Q: The target is a helix-turn-helix protein from Alphaproteobacteria: MTPEQCRAGRALVDWSRERLADASKVSHRTIVDFERGARAPRAGTLEALRHALEDLGVVFLASGEVKDGGPGVRLKKEG

The starting binder is a nanobody, numbered sequentially along its chain: QVQLAETGGGLVQPGGARTLSCAASESVSSFLILGWYRQAPGKPRELVAEILRRGEALYGDSLKGRFTISRDNAANTVNLQMNNLAPEDTALYYCNAFRFVNYRKAHYWGQGTQVTVSS

In silico complex, binder last:
Amino acid sequence: MTPEQCRAGRALVDWSRERLADASKVSHRTIVDFERGARAPRAGTLEALRHALEDLGVVFLASGEVKDGGPGVRLKKEG
Amino acid sequence: QVQLAETGGGLVQPGGARTLSCAASESVSSFLILGWYRQAPGKPRELVAEILRRGEALYGDSLKGRFTISRDNAANTVNLQMNNLAPEDTALYYCNAFRFVNYRKAHYWGQGTQVTVSS
């Protein structure tokens, strides 16, 4: 999960960073630092953030991955 | 058509307790989030408590420890136990439910129940 995907996932469910912090048990400061790209969180922290958003029905996609779901956006393929 | 109906409001003395109940016209298990919000006159609506489908409860700041949200799937209700009430808790309390319908956000609101804590 990238910082941009985290912001997009929160937008899909109308969650603030504070709401995500409460649901994921990750500190608000850690989420702020992650989303602005200041530092990478530990793998377990990243998993907690992703799981909290997935529980609300957010689907995260890897590059080129196709899954059934609602309307979304992604960057076009390079090259 | 989803309908939410709040009960349990009224006049309460300071330090008192009250339980609000919200009856849903559909299974409460079909929603991703069930919750209670409140609004005092001239103030923005604020989160009091919410419960996720998996059972995790989240509370507004300063309300934790005094208020408890619970879901009763058999009764099809979401309940708010309020303890040690103070005049600042005076507000119109709304039940809220959230889910996706055809990939669009759907929020459902009750009409609200008034809680008034006398000075």

A: All structures and binding outcomes here are computed, and none has been tested by experiment.

Q: Does L to K at position 32, in CDR1, leave the binder with less affinity?

A: No, predicted affinity is about the same, so the starting design remains the template. Both side chains rest against target L56, lysine probably using its hydrocarbon stem.

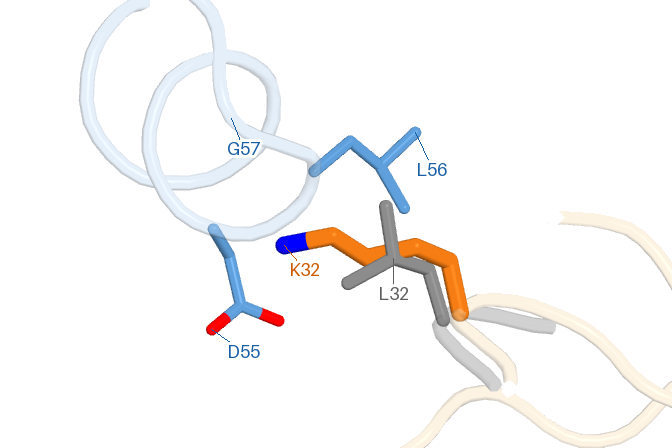
L to K at binder position 32 near target D55, L56 and G57, with the old side chain gray, the new one orange and the target's residues blue. The close-ups each come from a single predicted structure, whose polar contacts are dashed; the text counts only contacts that most of the models share.

Q: Does E to H at position 56, in CDR2, improve binding?

A: No, predicted binding is on a par, and the template stays. Histidine lies against target A23 as glutamate does, though binder I33 loses touch with target W15.

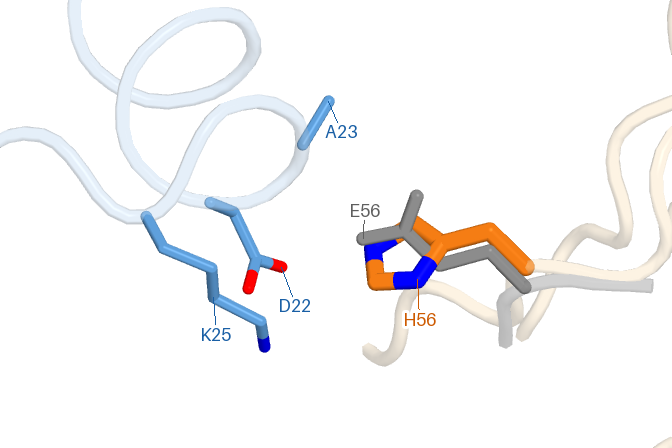
E to H at binder position 56, near target D22, A23 and K25.

Q: Does I to L at position 33, in CDR1, loosen the hold?

A: No, the modelled hold is essentially unaffected, and the template stands. Isoleucine touches target W15 and L56, leucine only L56. Binder K105 also loses its hydrogen bond to the target's A11 backbone, apparently at little cost.

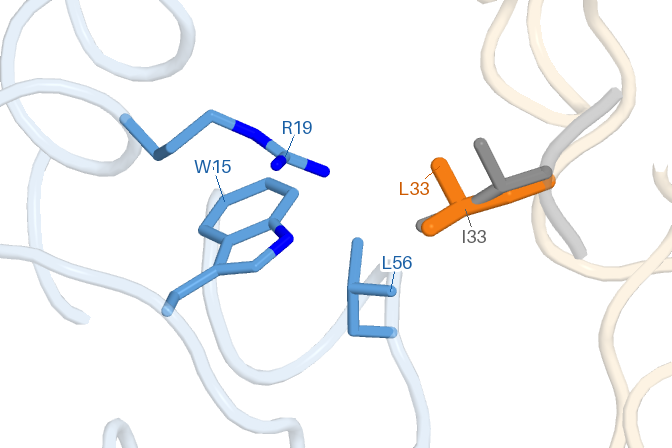
I to L at binder position 33, near target W15, R19 and L56.

Q: Do L to I at 32, L to M at 58 and Y to F at 103 together lower affinity?

A: No, computed affinity is similar, and none is kept. I32 still meets target L56, while M58 keeps target D22 and trades A23 for W15. In CDR3, phenylalanine covers the target's G69, G70 and P71 loop as tyrosine does, suggesting the hydroxyl is dispensable.

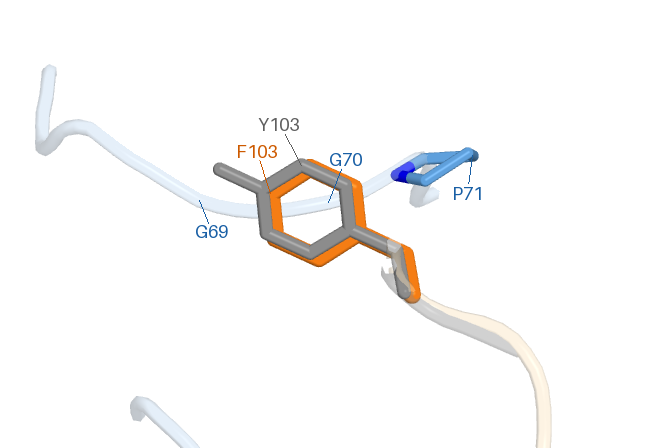
Y to F at binder position 103, near target G69, G70 and P71.

Q: Is binding improved by K to N at position 105, in CDR3?

A: No, predicted binding declines, so lysine stays. It forms a salt bridge with target D14, leans on L12 and hydrogen-bonds to the A11 backbone. Short, neutral asparagine cannot supply that charge pairing, a plausible cause, but this design has no reliable pose to inspect.

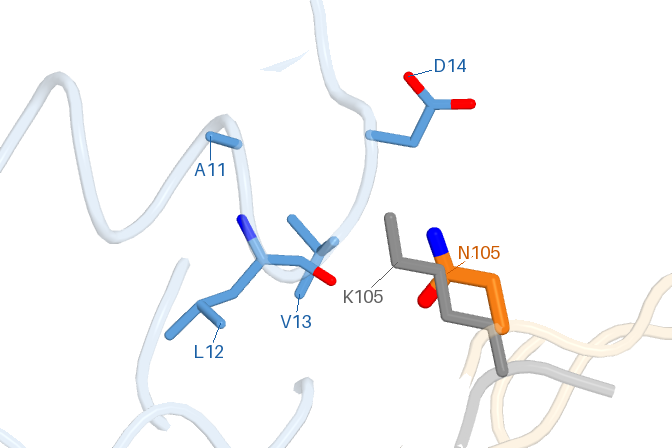
K to N at binder position 105, near target A11, L12, V13 and D14.

Q: Do L to K at 32, R to H at 53 and H to R at 107 reduce the hold?

A: No, the predicted hold becomes firmer, and this is the new template. Position 32 keeps target L56. Where R53 only grazes target D55, histidine settles against it and hydrogen-bonds to its backbone. Position 107 stays in faint contact with target D14 and now brushes V13. The H53 bond may help, but no design isolates it.

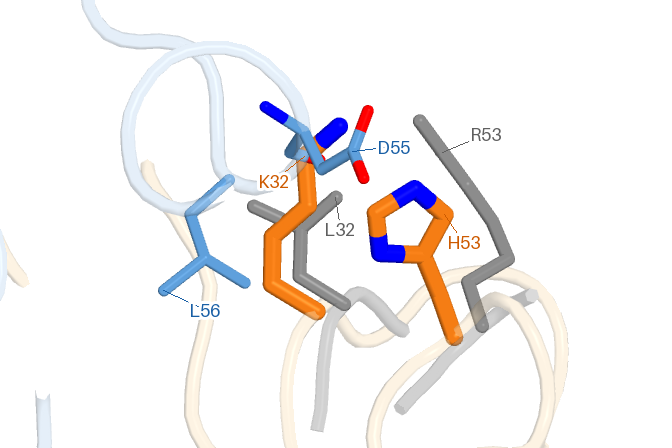
L to K at binder position 32 and R to H at 53, near target D55 and L56.

Q: Does E to M at position 50, in CDR2, cost affinity?

A: No, predicted affinity rises, and M50 joins the template. Glutamate's salt bridge with target R19 gives way to methionine packing against that arginine. A flexible nonpolar side chain may suit R19's long stem and avoid the cost of stripping water from a charge.

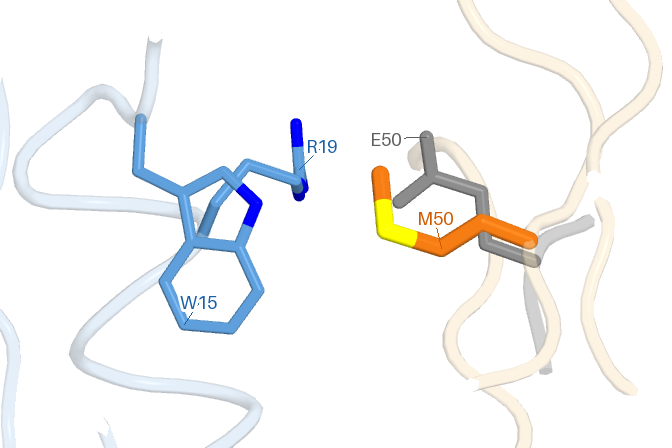
E to M at binder position 50, near target W15 and R19.

Q: Do H to Q at 53, E to H at 56 and L to V at 58 improve binding?

A: No, predicted binding falls sharply, and all are dropped. Q53 loses the contacts with target D55. E56, which in this template pairs with target K25, becomes a histidine bonding to the A23 backbone, while V58 keeps target D22 and A23. Binder F98 and F100 also lose contacts with target V13 and L12, respectively. No single mutation can be blamed.

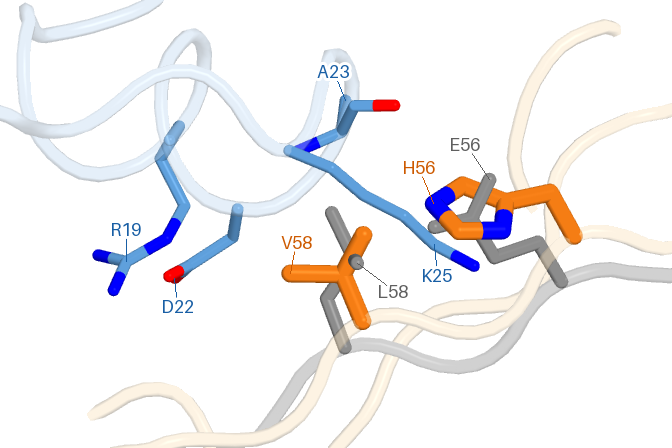
L to V at binder position 58 and E to H at 56, near target R19, D22, A23 and K25.

Q: Does Y to S at position 103 weaken the hold?

A: Yes, the modelled hold is reduced, so tyrosine stays. Serine hardly reaches target G69, G70 and P71. Glycines leave their backbone exposed, which likely favors a broad ring lying across them.

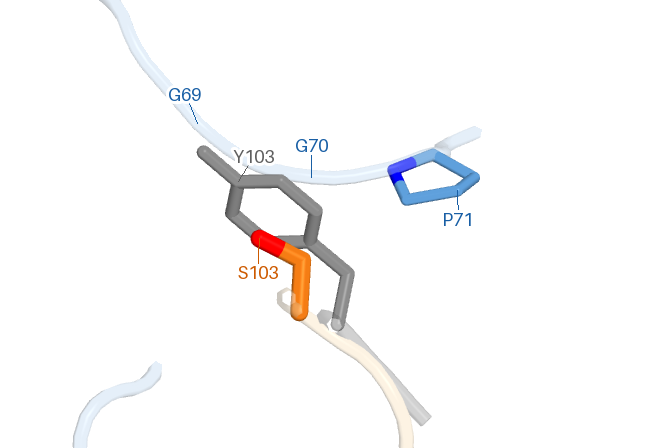
Y to S at binder position 103, near target G69, G70 and P71.

Q: Does the binder retain less affinity with E to Q at position 56?

A: No, it is predicted to hold more, and Q56 enters the template. The salt bridge with target K25 is replaced by a hydrogen bond to the A23 backbone. Glutamine's amide can donate to a carbonyl, as glutamate cannot. Shedding a negative charge near target D22 may also help.

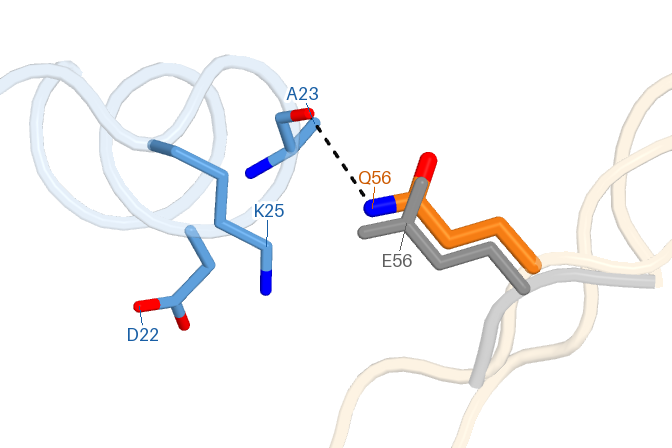
E to Q at binder position 56, near target D22, A23 and K25.

Q: Is binding better with Y to A at position 103?

A: No, computed binding declines, and the template is unchanged. Alanine loses target G69 and only skims G70 and P71, while binder F100 loses target L12 and V13. As with serine, the side chain seems too small.

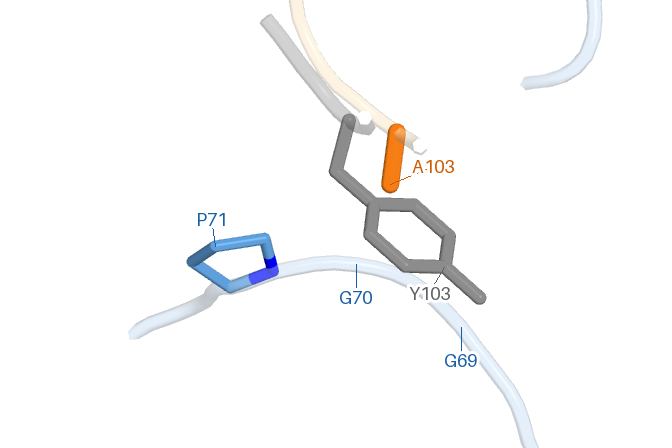
Y to A at binder position 103, near target G69, G70 and P71.

Q: Do I to K at 33, Y to L at 103 and R to S at 107 reduce the hold?

A: Yes, the predicted hold weakens, and none is kept. K33 retains target W15 and bonds to the V13 backbone, but loses L56. L103 covers target G69 and G70 without P71. Serine gives up the salt bridge that R107 makes with target D14 in this template. Any of these losses could contribute.

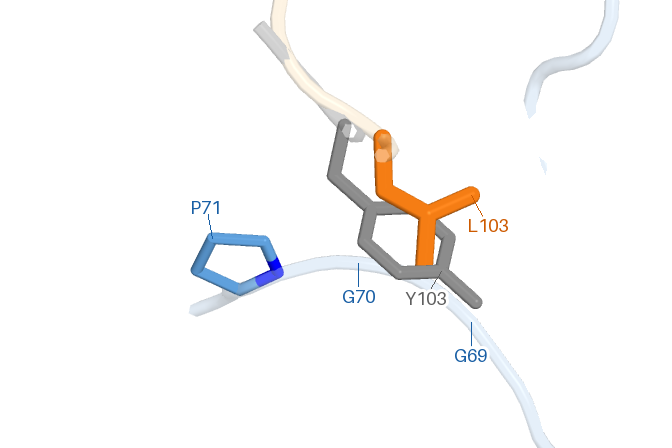
Y to L at binder position 103, near target G69, G70 and P71.

Q: Do Q to V at 56, F to I at 98 and Y to N at 103 lower affinity?

A: Yes, predicted affinity is far lower, so the template stays. The original residues bond to the target's A23 backbone, touch V13 and cover the G69 to P71 loop, respectively. Valine's side chain cannot hydrogen-bond and both rings are gone, but without a trustworthy pose the cause is uncertain.

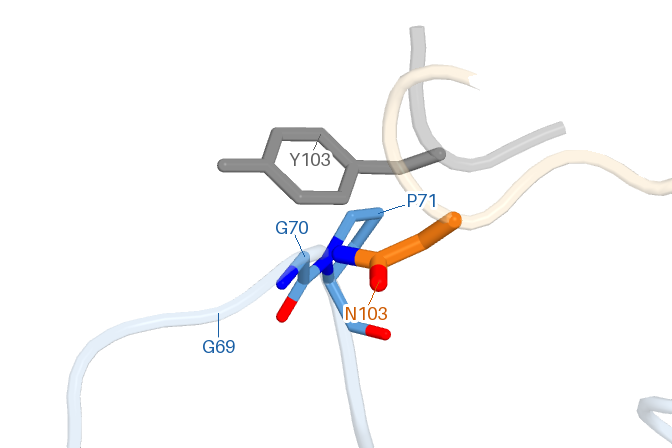
Y to N at binder position 103, laid onto the earlier design's pose, near target G69, G70 and P71.

Q: Does S to T at position 29, in CDR1, improve binding?

A: No, predicted binding is comparable, and serine stays. Neither residue makes lasting contact with the target, so the extra methyl probably has nothing to meet.

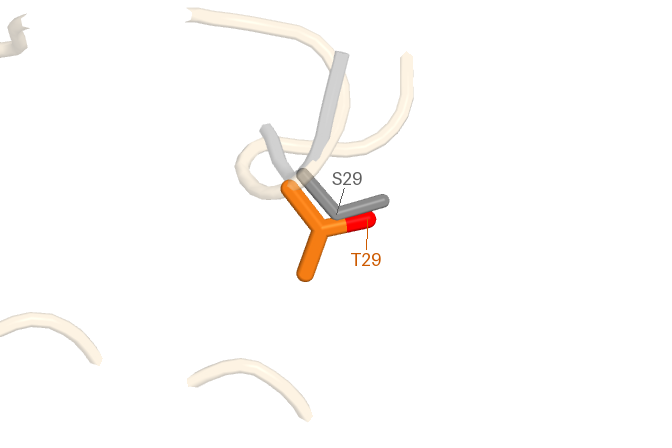
S to T at binder position 29, with no target residue close enough to draw.

Q: Do L to V at 52, L to I at 58 and Y to R at 59 loosen the hold?

A: Yes, the modelled hold is much weaker, and all are discarded. V52 keeps target W15 and adds L56. I58 keeps target D22 and A23 but loses R19, as does the lightly touching position 59. Binder K32 also loses target L56. Branching nearer the backbone may fit CDR2 poorly, though these modest contact changes do not explain so large a drop.

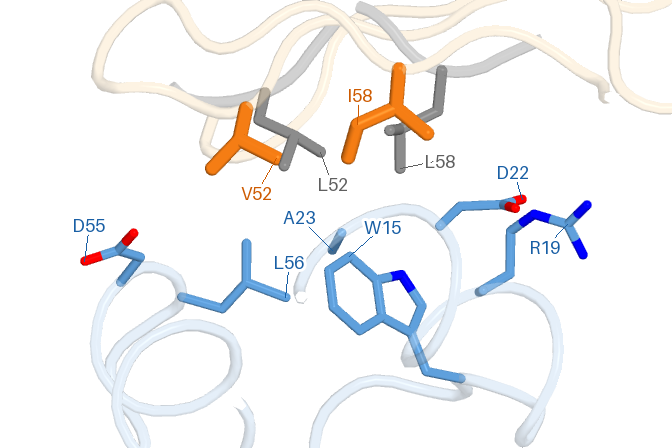
L to I at binder position 58 and L to V at 52, near target W15, R19, D22, A23, D55 and L56.

Q: Do K to Q at 32, F to L at 100 and R to M at 107 leave less affinity?

A: Yes, computed affinity drops, and the template stands. Q32 only brushes target D55 and L56, L100 leaves target L12 and V13 for G57, and uncharged M107 loses the salt bridge to target D14. Their separate effects are unresolved.

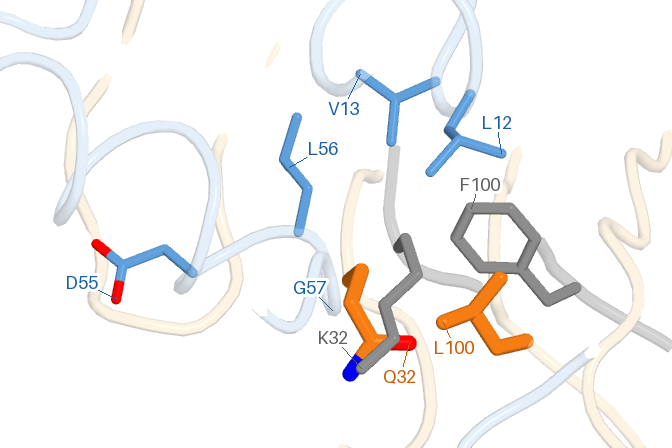
F to L at binder position 100 and K to Q at 32, near target L12, V13, D55, L56 and G57.

Q: Which design is best overall?

A: The one carrying K32, M50, H53, Q56 and R107. It is predicted to bind far better than the start, with moderate confidence in its interface: QVQLAETGGGLVQPGGARTLSCAASESVSSFKILGWYRQAPGKPRELVAMILHRGQALYGDSLKGRFTISRDNAANTVNLQMNNLAPEDTALYYCNAFRFVNYRKARYWGQGTQVTVSS

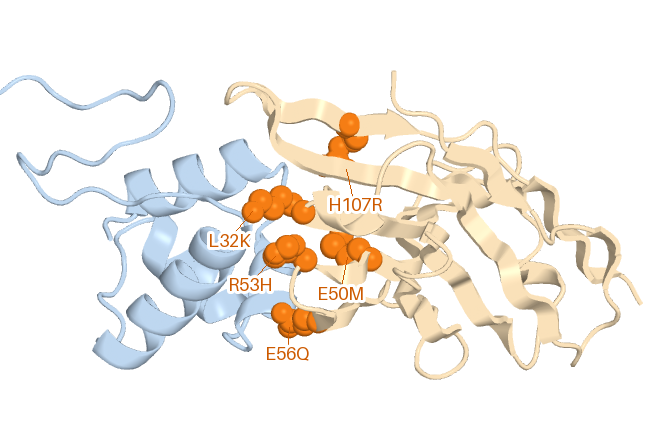
The final complex, target pale blue and binder pale orange, with side chains that differ from the start as orange spheres.

Q: What does this target want from a binder?

A: The predictions favor an aromatic ring at binder position 103 over target G69 to P71, lysine at 105 beside target D14, methionine at 50 against target R19, and glutamine at 56 bonding to the target's A23 backbone.

With less direct evidence, they favor nonpolar packing by binder I33 and L52 on target W15, L58 on target R19, D22 and A23, and F98 and F100 around target V13. Binder R54 and R107 supply positive charges for target D55 and D14. Binder position 32 tolerates leucine or lysine against target L56.

They argue against small residues at 103 and asparagine at 105. They also warn against assuming that a salt bridge is always best, since neutral residues outperform glutamate at both 50 and 56.